The target was holo-[acyl-carrier-protein] synthase from Spiroplasma.

Target sequence: MIKNVGIDIIQNKRIKLSTAFIQKVLSPAEIKQYATFFDKNAQRQFLAGRWAAKEALVKALESKLILNQVTICLKDDNNLHAEGLSLEQNELVHVSISHEREYSVGFAIFSTF

Starting minibinder sequence: GDDDEEEFVRLLEDLFAHMAKAFKRAGDEIEKAKLDPKTGEIVFYFKDGTIIEIILKPQNFDDPDDLSISVSVRQINAGKKDFSFSN

Predicted starting complex, target first:
């Protein structure tokens, strides 16, 4: 049963690539991914996507998150998964990120079964 | 401008596709859905009677380099509350 959904939209070019902001938003594993990108536009898109998804999670869970304790990773099923959340056994979260040239969108579904 | 409208429509279509895929992945059975690019409206109707309405509206058209988008979400479960968000 859907409990809540969350959506957040970030304009990529408005992202500031400061060390403090990156370390606040990205987990250590995500910082390693971030460091592999070859240009600033790819870095902005990655950071904006992760930030939008984590803000969408905050909205869907109606709960504060320590953003850099959440890792969003692509798994073998070709879907994004959020790790580092404290969920009850009857709780599920689904997350997705989409990109358009100027925007990154995070979408989160909080469900119970 | 026209390029901004085309980008907004592509954003709406991409978001619609991503939401539909995410709901299916979550095991939520969609009865019907609609997308209206003119109003920025996305609506999902689920077989359990849940309705999720998303409205995206571009803000600040005066600066073509600084287009912001607001997001409003309404969710109706059988006897449950609505809620909304903004960017």
């Amino acid at each position: 049963m859907i409990k809540n959904v969350g959506i957040d939209i970030i304009q990529n070019k408005r992202i500031k690539l400061s060390t403090a902001f990156i370390q606040k938003v990205l987990s250590p594993a995500e910082i390693k991914q971030y460091a592999t990108f070859f240009d600033k536009n790819a870095q902005r898109q990655f950071l904006a996507g992760r930030w939008a998804a984590k803000e969408a999670l905050v909205k869907a869970l109606e709960s504060k998150l320590i953003l850099n304790q959440v890792t969003i990773c692509l798994k073998d099923d070709n879907n994004l998964h959020a790790e580092g959340l404290s969920l009850e056994q009857n709780e599920l979260v689904h997350v997705s990120i989409s990109h358009e040239r100027e925007y990154s969108v995070g979408f989160a579904i909080f469900s119970t079964f | 401008g026209d390029d901004d409208e085309e980008e907004f429509v592509r954003l709406l279509e991409d978001l619609f596709a991503h939401m539909a895929k995410a709901f299916k992945r979550a095991g939520d059975e969609i009865e019907k859905a609609k997308l209206d690019p003119k109003t920025g409206e996305i609506v999902f109707y689920f077989k359990d009677g849940t309705i999720i309405e998303i409205i995206l509206k571009p803000q600040n058209f005066d600066d073509p380099d600084d287009l912001s988008i607001s997001v409003s979400v309404r969710q109706i479960n059988a006897g449950k509350k609505d809620f909304s968000f903004s960017n």

All structures and binding effects here were predicted by computation, and none is an experimental finding.

With p.Leu15Ile in place, predicted binding rose. Leu15, in binder helix 1, had only grazed target Val105, whereas Ile15 packed against it and target Ile9. Branching nearer the backbone probably suited this hydrophobic patch. Binder His18 also gained a hydrogen bond to target Ser96. This variant became the template, the best design so far and the basis for further mutation.

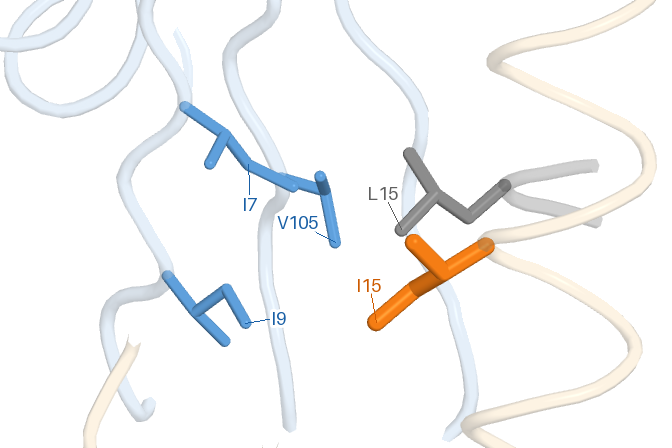
Position 15 before (gray) and after (orange) p.Leu15Ile, with target Ile7, Ile9 and Val105 in blue. Each close-up shows one of several predicted models, with close polar atoms joined by dashes; the description keeps to bonds found in a majority of the models.

On the matter of p.Phe23Leu/p.Asp66Glu, modelled binding suffered, and the template stood. Helix residue Phe23 had spanned target Ile2, Val5, Phe107 and Ile109, but leucine reached only the last two. In a binder loop, Glu66 lost the salt bridge that aspartate had made with target Arg14. Either loss could have been responsible.

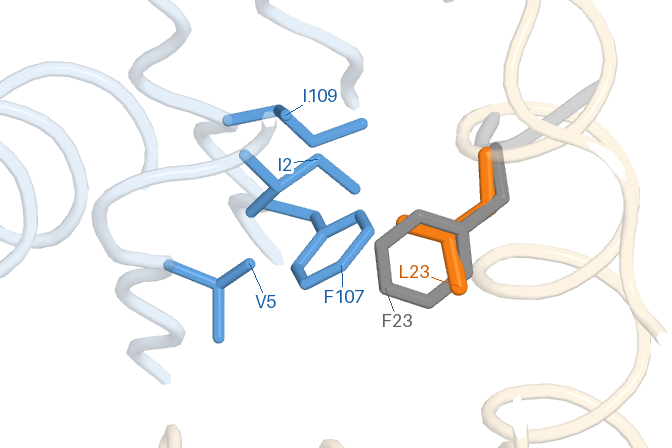
The p.Phe23Leu site with target Ile2, Val5, Phe107 and Ile109.

The p.Arg25Tyr/p.Phe46Tyr substitutions sharply reduced predicted affinity and were dropped. Helix residue Arg25 had packed against target Asn79 and hydrogen-bonded to the backbone of target Leu80 and Val95. Tyrosine held no lasting contact there, and the binder shifted position. Tyr46, in strand 2, still met target Ile2.

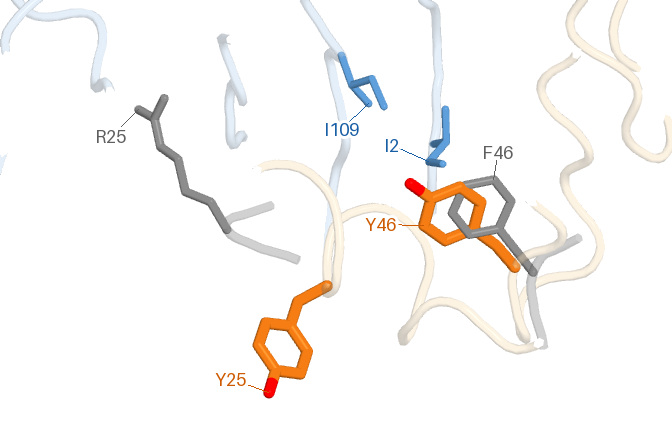
The p.Arg25Tyr/p.Phe46Tyr sites with target Ile2 and Ile109, the old binder overlaid on the new pose.

The p.His18Leu/p.Val71Leu variant gained predicted affinity and became the template. Helix position 18 gave up hydrogen bonds to target Ser96 and Ser98 but kept its packing and added target Phe107, suggesting that a nonpolar side chain could serve here. In strand 4, Leu71 stayed against target Ile7 and exchanged target Ile9 for Val5. The two contributions were not separated.

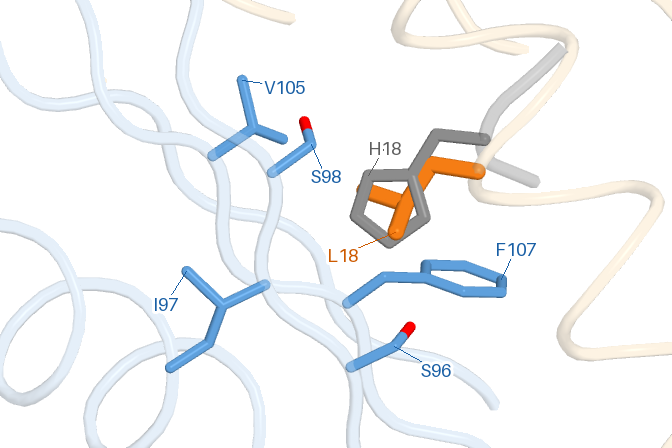
The p.His18Leu site with target Ser96, Ile97, Ser98, Val105 and Phe107.

With p.Arg25Ala in place, computed binding fell, so arginine stayed. Alanine only brushed target Asn79 and His94, and both hydrogen bonds to the target backbone disappeared. This lone mutation suggested that the site needed arginine's reach and hydrogen-bond donors.

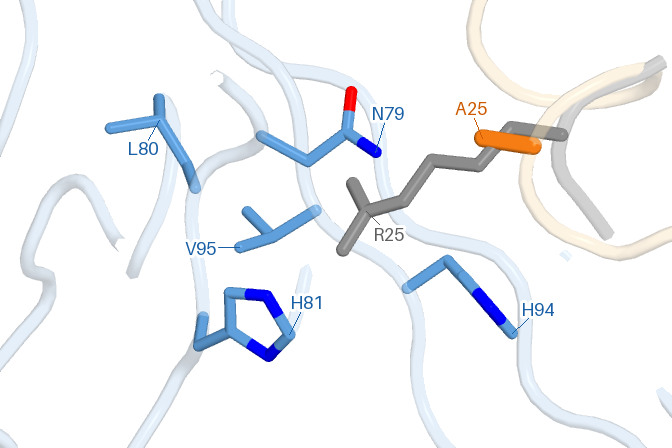
The p.Arg25Ala site with target Asn79, Leu80, His81, His94 and Val95.

For p.Asp14Asn/p.Arg25Met/p.Leu71Phe, predicted binding suffered, and the set was discarded. Asn14 removed a negative charge near target Glu100 and hydrogen-bonded to target Ser98. Met25, however, kept only the packing against target Asn79, having length but no side-chain donors, and Phe71 lost target Val5. These losses may have outweighed any relief of repulsion.

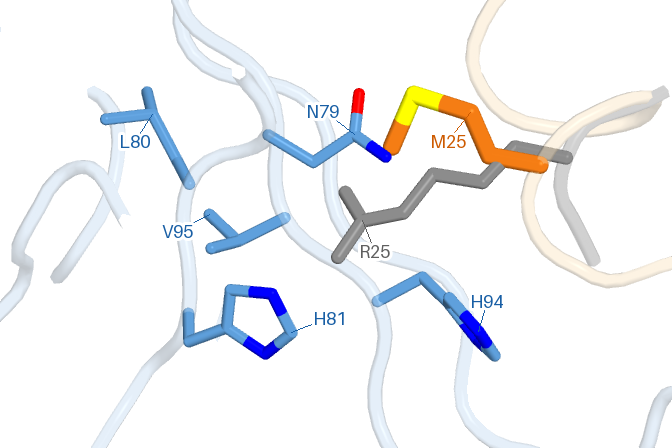
The p.Arg25Met site with target Asn79, Leu80, His81, His94 and Val95.

The p.Asp28Glu/p.Leu56Asn/p.Asp63Leu substitutions greatly reduced modelled affinity and were not kept. Loop residue Glu28 still met target Ile2, Asn56 in strand 3 lost a faint contact with target Ile9, and loop residue Leu63 grazed target Arg14. Such small changes did not explain the size of the drop.

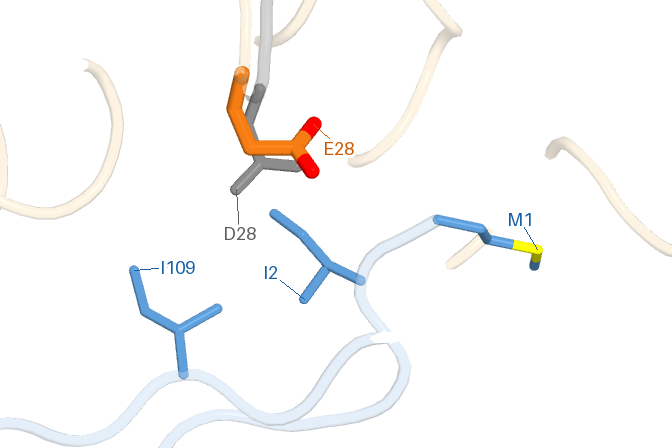
The p.Asp28Glu site with target Met1, Ile2 and Ile109.

The p.Ala22Leu variant lost predicted affinity and was set aside. Helix residue Ala22 had touched only target Phe107, while leucine also reached target His94, Val95, Ser96 and Ile109. Binder Arg25, though, lost target His94, and binder Ile52 lost target Ile2. The extra bulk may have disturbed the surrounding fit.

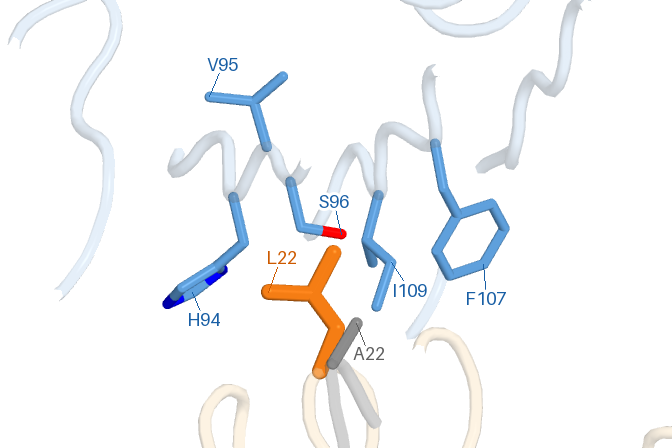
The p.Ala22Leu site with target His94, Val95, Ser96, Phe107 and Ile109.

With p.Phe23Ala/p.Asp66Asn/p.Leu67Phe in place, expected binding fell, leaving the template unchanged. Ala23 retained just a trace of contact with target Ile109, and binder Leu18 lost part of its packing. Asn66 lost a weak contact with target Arg14, while Phe67 still met target Tyr103. Uncovering the hydrophobic patch beneath Phe23 was a plausible cause.

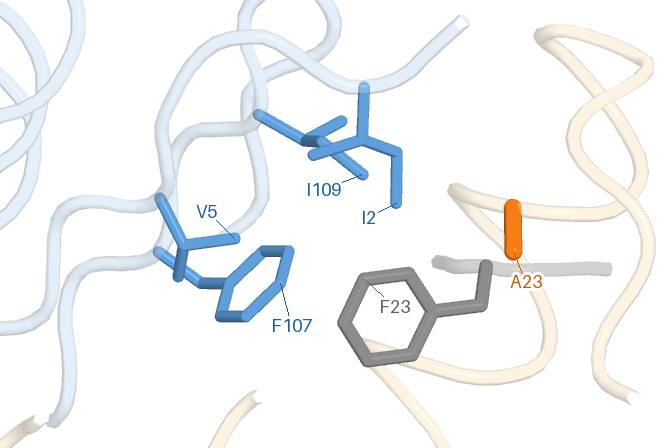
The p.Phe23Ala site with target Ile2, Val5, Phe107 and Ile109.

In the case of p.Glu7Arg/p.Leu11Ile/p.Asp14Thr, predicted binding improved, and all three helix mutations entered the template. Position 7 traded a salt bridge with target Arg101 for packing against target Tyr103. Ile11 kept target Glu100 and Tyr103 but lost target Ile9. Thr14 rested against target Glu100, where aspartate had placed a like charge. Less repulsion may have helped, though no mutation was tested alone.

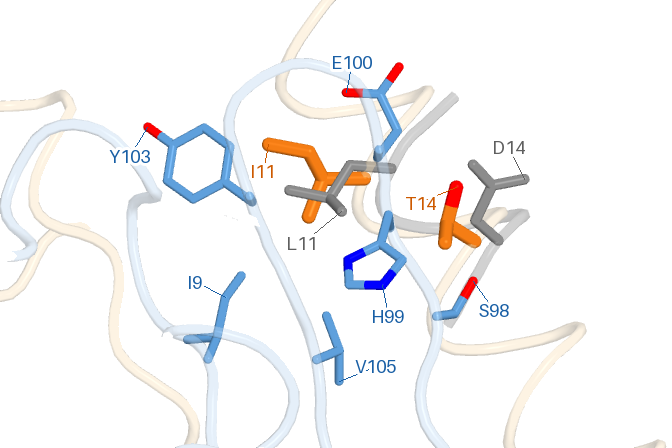
The p.Leu11Ile/p.Asp14Thr sites with target Ile9, Ser98, His99, Glu100, Tyr103 and Val105.

The p.Gly1Ser/p.Ala22Ser/p.Val73Ala substitutions severely reduced computed affinity and were rejected. Position 1 made no stable contact either way, Ser22 still met target Phe107, and Ala73 in strand 4 lost light contacts with target Asn4 and Val5. The binder moved on the target, perhaps because of a hydroxyl against a nonpolar ring or the loss of strand bulk.

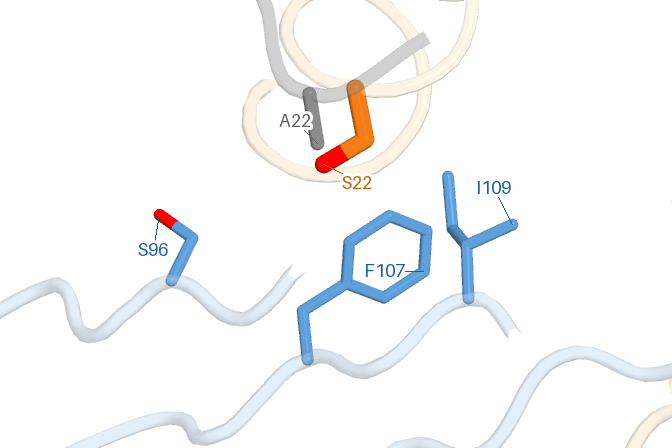
The p.Ala22Ser site with target Ser96, Phe107 and Ile109.

The p.Glu53Lys/p.Gly79Glu/p.Phe83Ile variant roughly kept its predicted affinity and did not replace the template. Position 53 in strand 3 and loop positions 79 and 83 had no persistent target contact before or after, consistent with the flat result.

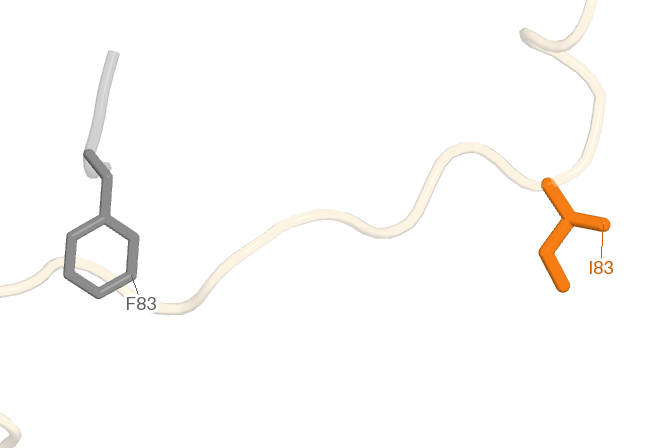
The p.Phe83Ile site, the old binder overlaid on the new pose, with no target residue near enough to draw.

With p.Arg10Leu/p.Ala26Arg/p.Asp66Glu in place, predicted binding fell steeply, and the template stood. The variant could not be placed reliably, so its contacts were unknown. In the template, Arg10 and Asp66 had formed salt bridges with target Glu100 and Arg14, respectively, and Ala26 had sat against target His94. Lost charge pairing or crowding could have contributed.

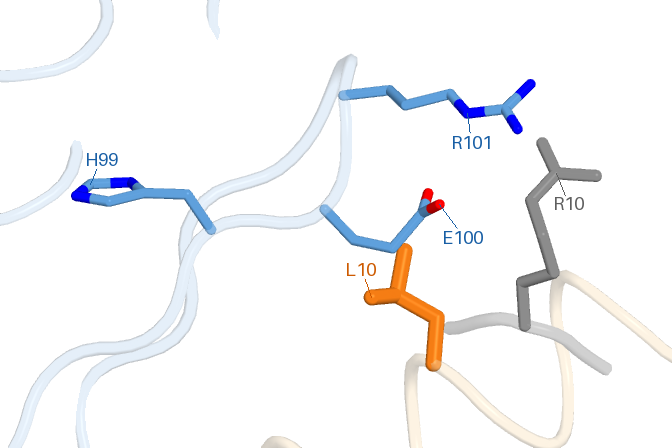
The p.Arg10Leu site with target His99, Glu100 and Arg101, the variant overlaid on the earlier pose.

As for p.Asp28Tyr, modelled binding was essentially unaffected, and aspartate stayed. Tyrosine kept the contact with target Ile2, added target Met1, and hydrogen-bonded to both backbones and to target Ser111. Binder Ile11 meanwhile lost target Glu100. The richer loop contacts brought no evident net benefit.

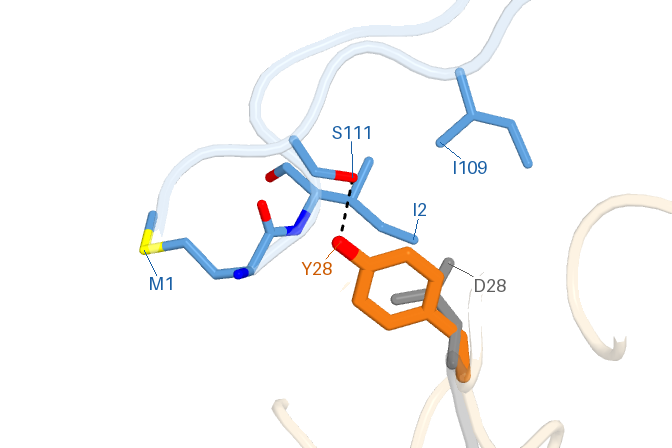
The p.Asp28Tyr site with target Met1, Ile2, Ile109 and Ser111.

The p.Ala17Asn substitution was about neutral for predicted affinity and was not carried forward. Neither side chain engaged the target from this helix position. A salt bridge appeared between binder Asp63 and target Arg14 without apparent effect.

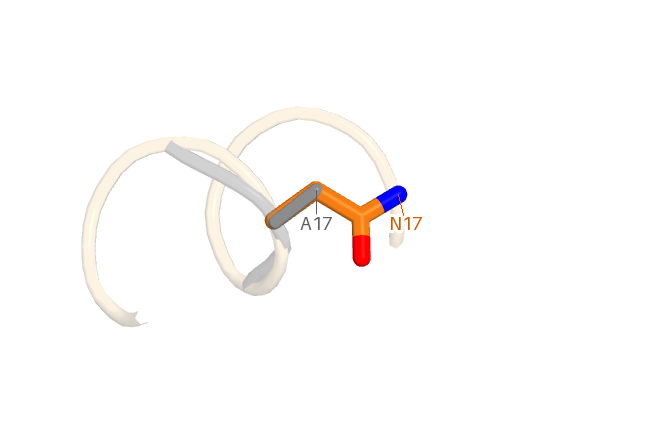
The p.Ala17Asn site, with no target residue near enough to draw.

The p.Pro64Met variant kept about the same computed affinity, and proline was retained. Neither residue held a target contact. Within the same binder loop, the salt bridge to target Arg14 passed from Asp66 to Asp63, possibly an even exchange.

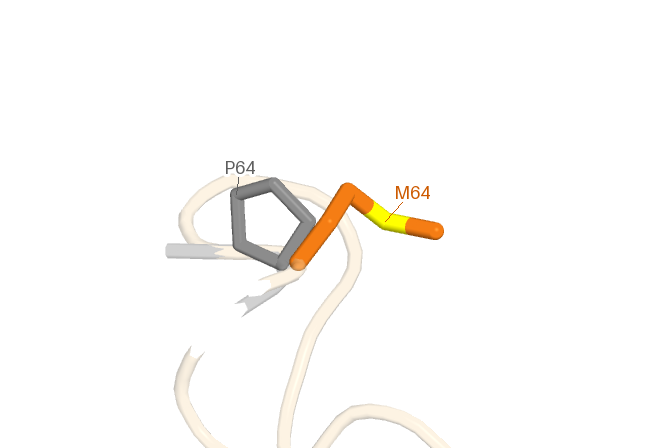
The p.Pro64Met site, with no target residue close enough to show.

With p.Asp28Tyr/p.Ile52Val in place, predicted binding stayed roughly level, and neither mutation was adopted. Tyr28 repeated its earlier contacts. In strand 3, the shorter Val52 lost target Ile2 and only skimmed target Val5, while binder Thr50 picked up target Ile2, perhaps compensating.

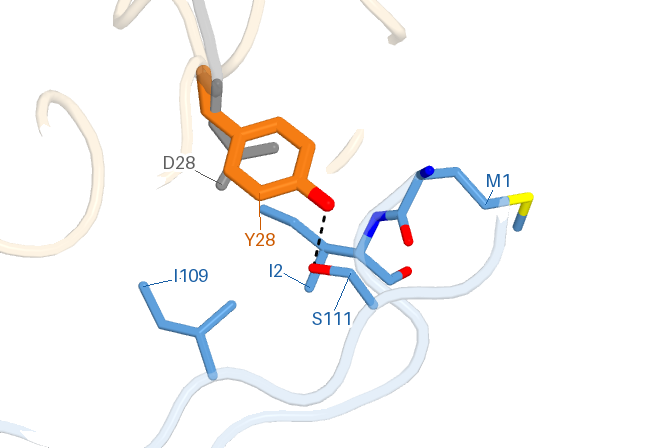
The p.Asp28Tyr site in this variant, with target Met1, Ile2, Ile109 and Ser111.

On the matter of p.Ile11Lys/p.Ala26Leu/p.Phe46Tyr, modelled binding suffered badly, and the set was dropped. No dependable binding arrangement emerged. In the template, Ile11 had packed against target Glu100 and Tyr103, Ala26 against target His94, and Phe46 against target Ile2. Tyr46 and a larger residue 26 had each accompanied an earlier steep drop, making both suspects without isolating either.

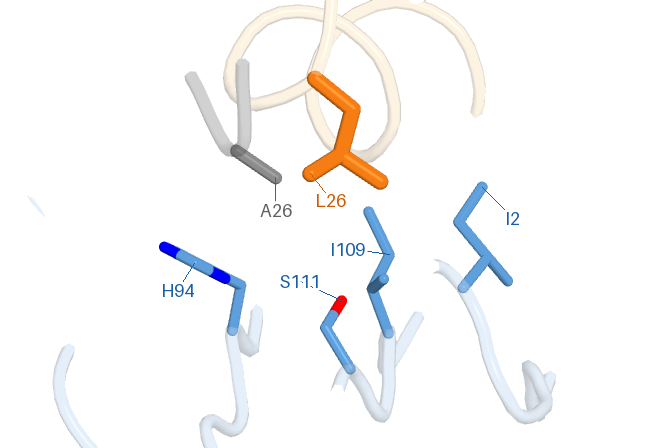
The p.Ala26Leu site with target Ile2, His94, Ile109 and Ser111, the variant overlaid on the earlier pose.

The best design was the template carrying p.Glu7Arg/p.Leu11Ile/p.Asp14Thr/p.Leu15Ile/p.His18Leu/p.Val71Leu. It was predicted to bind far better than the starting design, with a confidently modelled interface.

Final sequence: GDDDEERFVRILETIFALMAKAFKRAGDEIEKAKLDPKTGEIVFYFKDGTIIEIILKPQNFDDPDDLSISLSVRQINAGKKDFSFSN

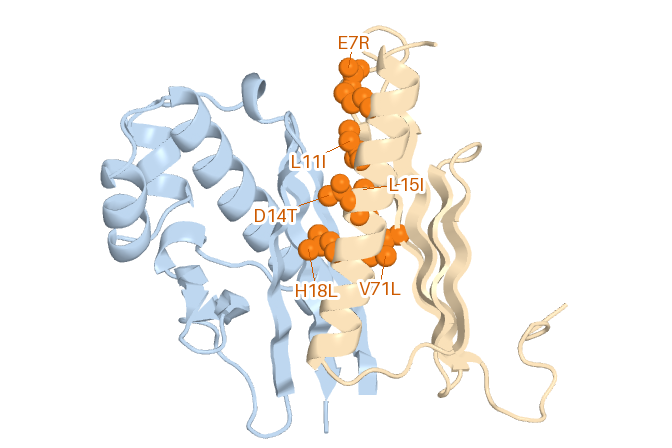
The final complex, with the target pale blue, the binder pale orange and side chains that differ from the start as orange spheres.

Overall, the predictions favored a binder helix that laid nonpolar side chains across the target's strands: Ile15 on target Val105, Leu18 and Met19 around target Phe107, and a large aromatic Phe23 over target Ile2, Val5, Phe107 and Ile109. Binder strand residues Phe46, Ile52, Ile69 and Leu71 extended this cover along target Ile2, Val5, Ile7 and Ile9. Among polar contacts, the best supported was binder Arg25 donating hydrogen bonds to the target backbone. The favored design also paired Arg10 with target Glu100 and Asp66 with target Arg14, and presented a less acidic face, made of Arg7, Ile11 and Thr14, to target Glu100 and Tyr103.

The predictions argued against replacing binder Arg25 or adding bulk at Ala22. On the weaker evidence of combined mutations, they also disfavored shrinking Phe23, enlarging Ala26, replacing Asp66 and placing tyrosine at 46. Extra contacts at binder position 28 and mutations at the outlying positions 17, 53, 64, 79 and 83 offered no predicted gain.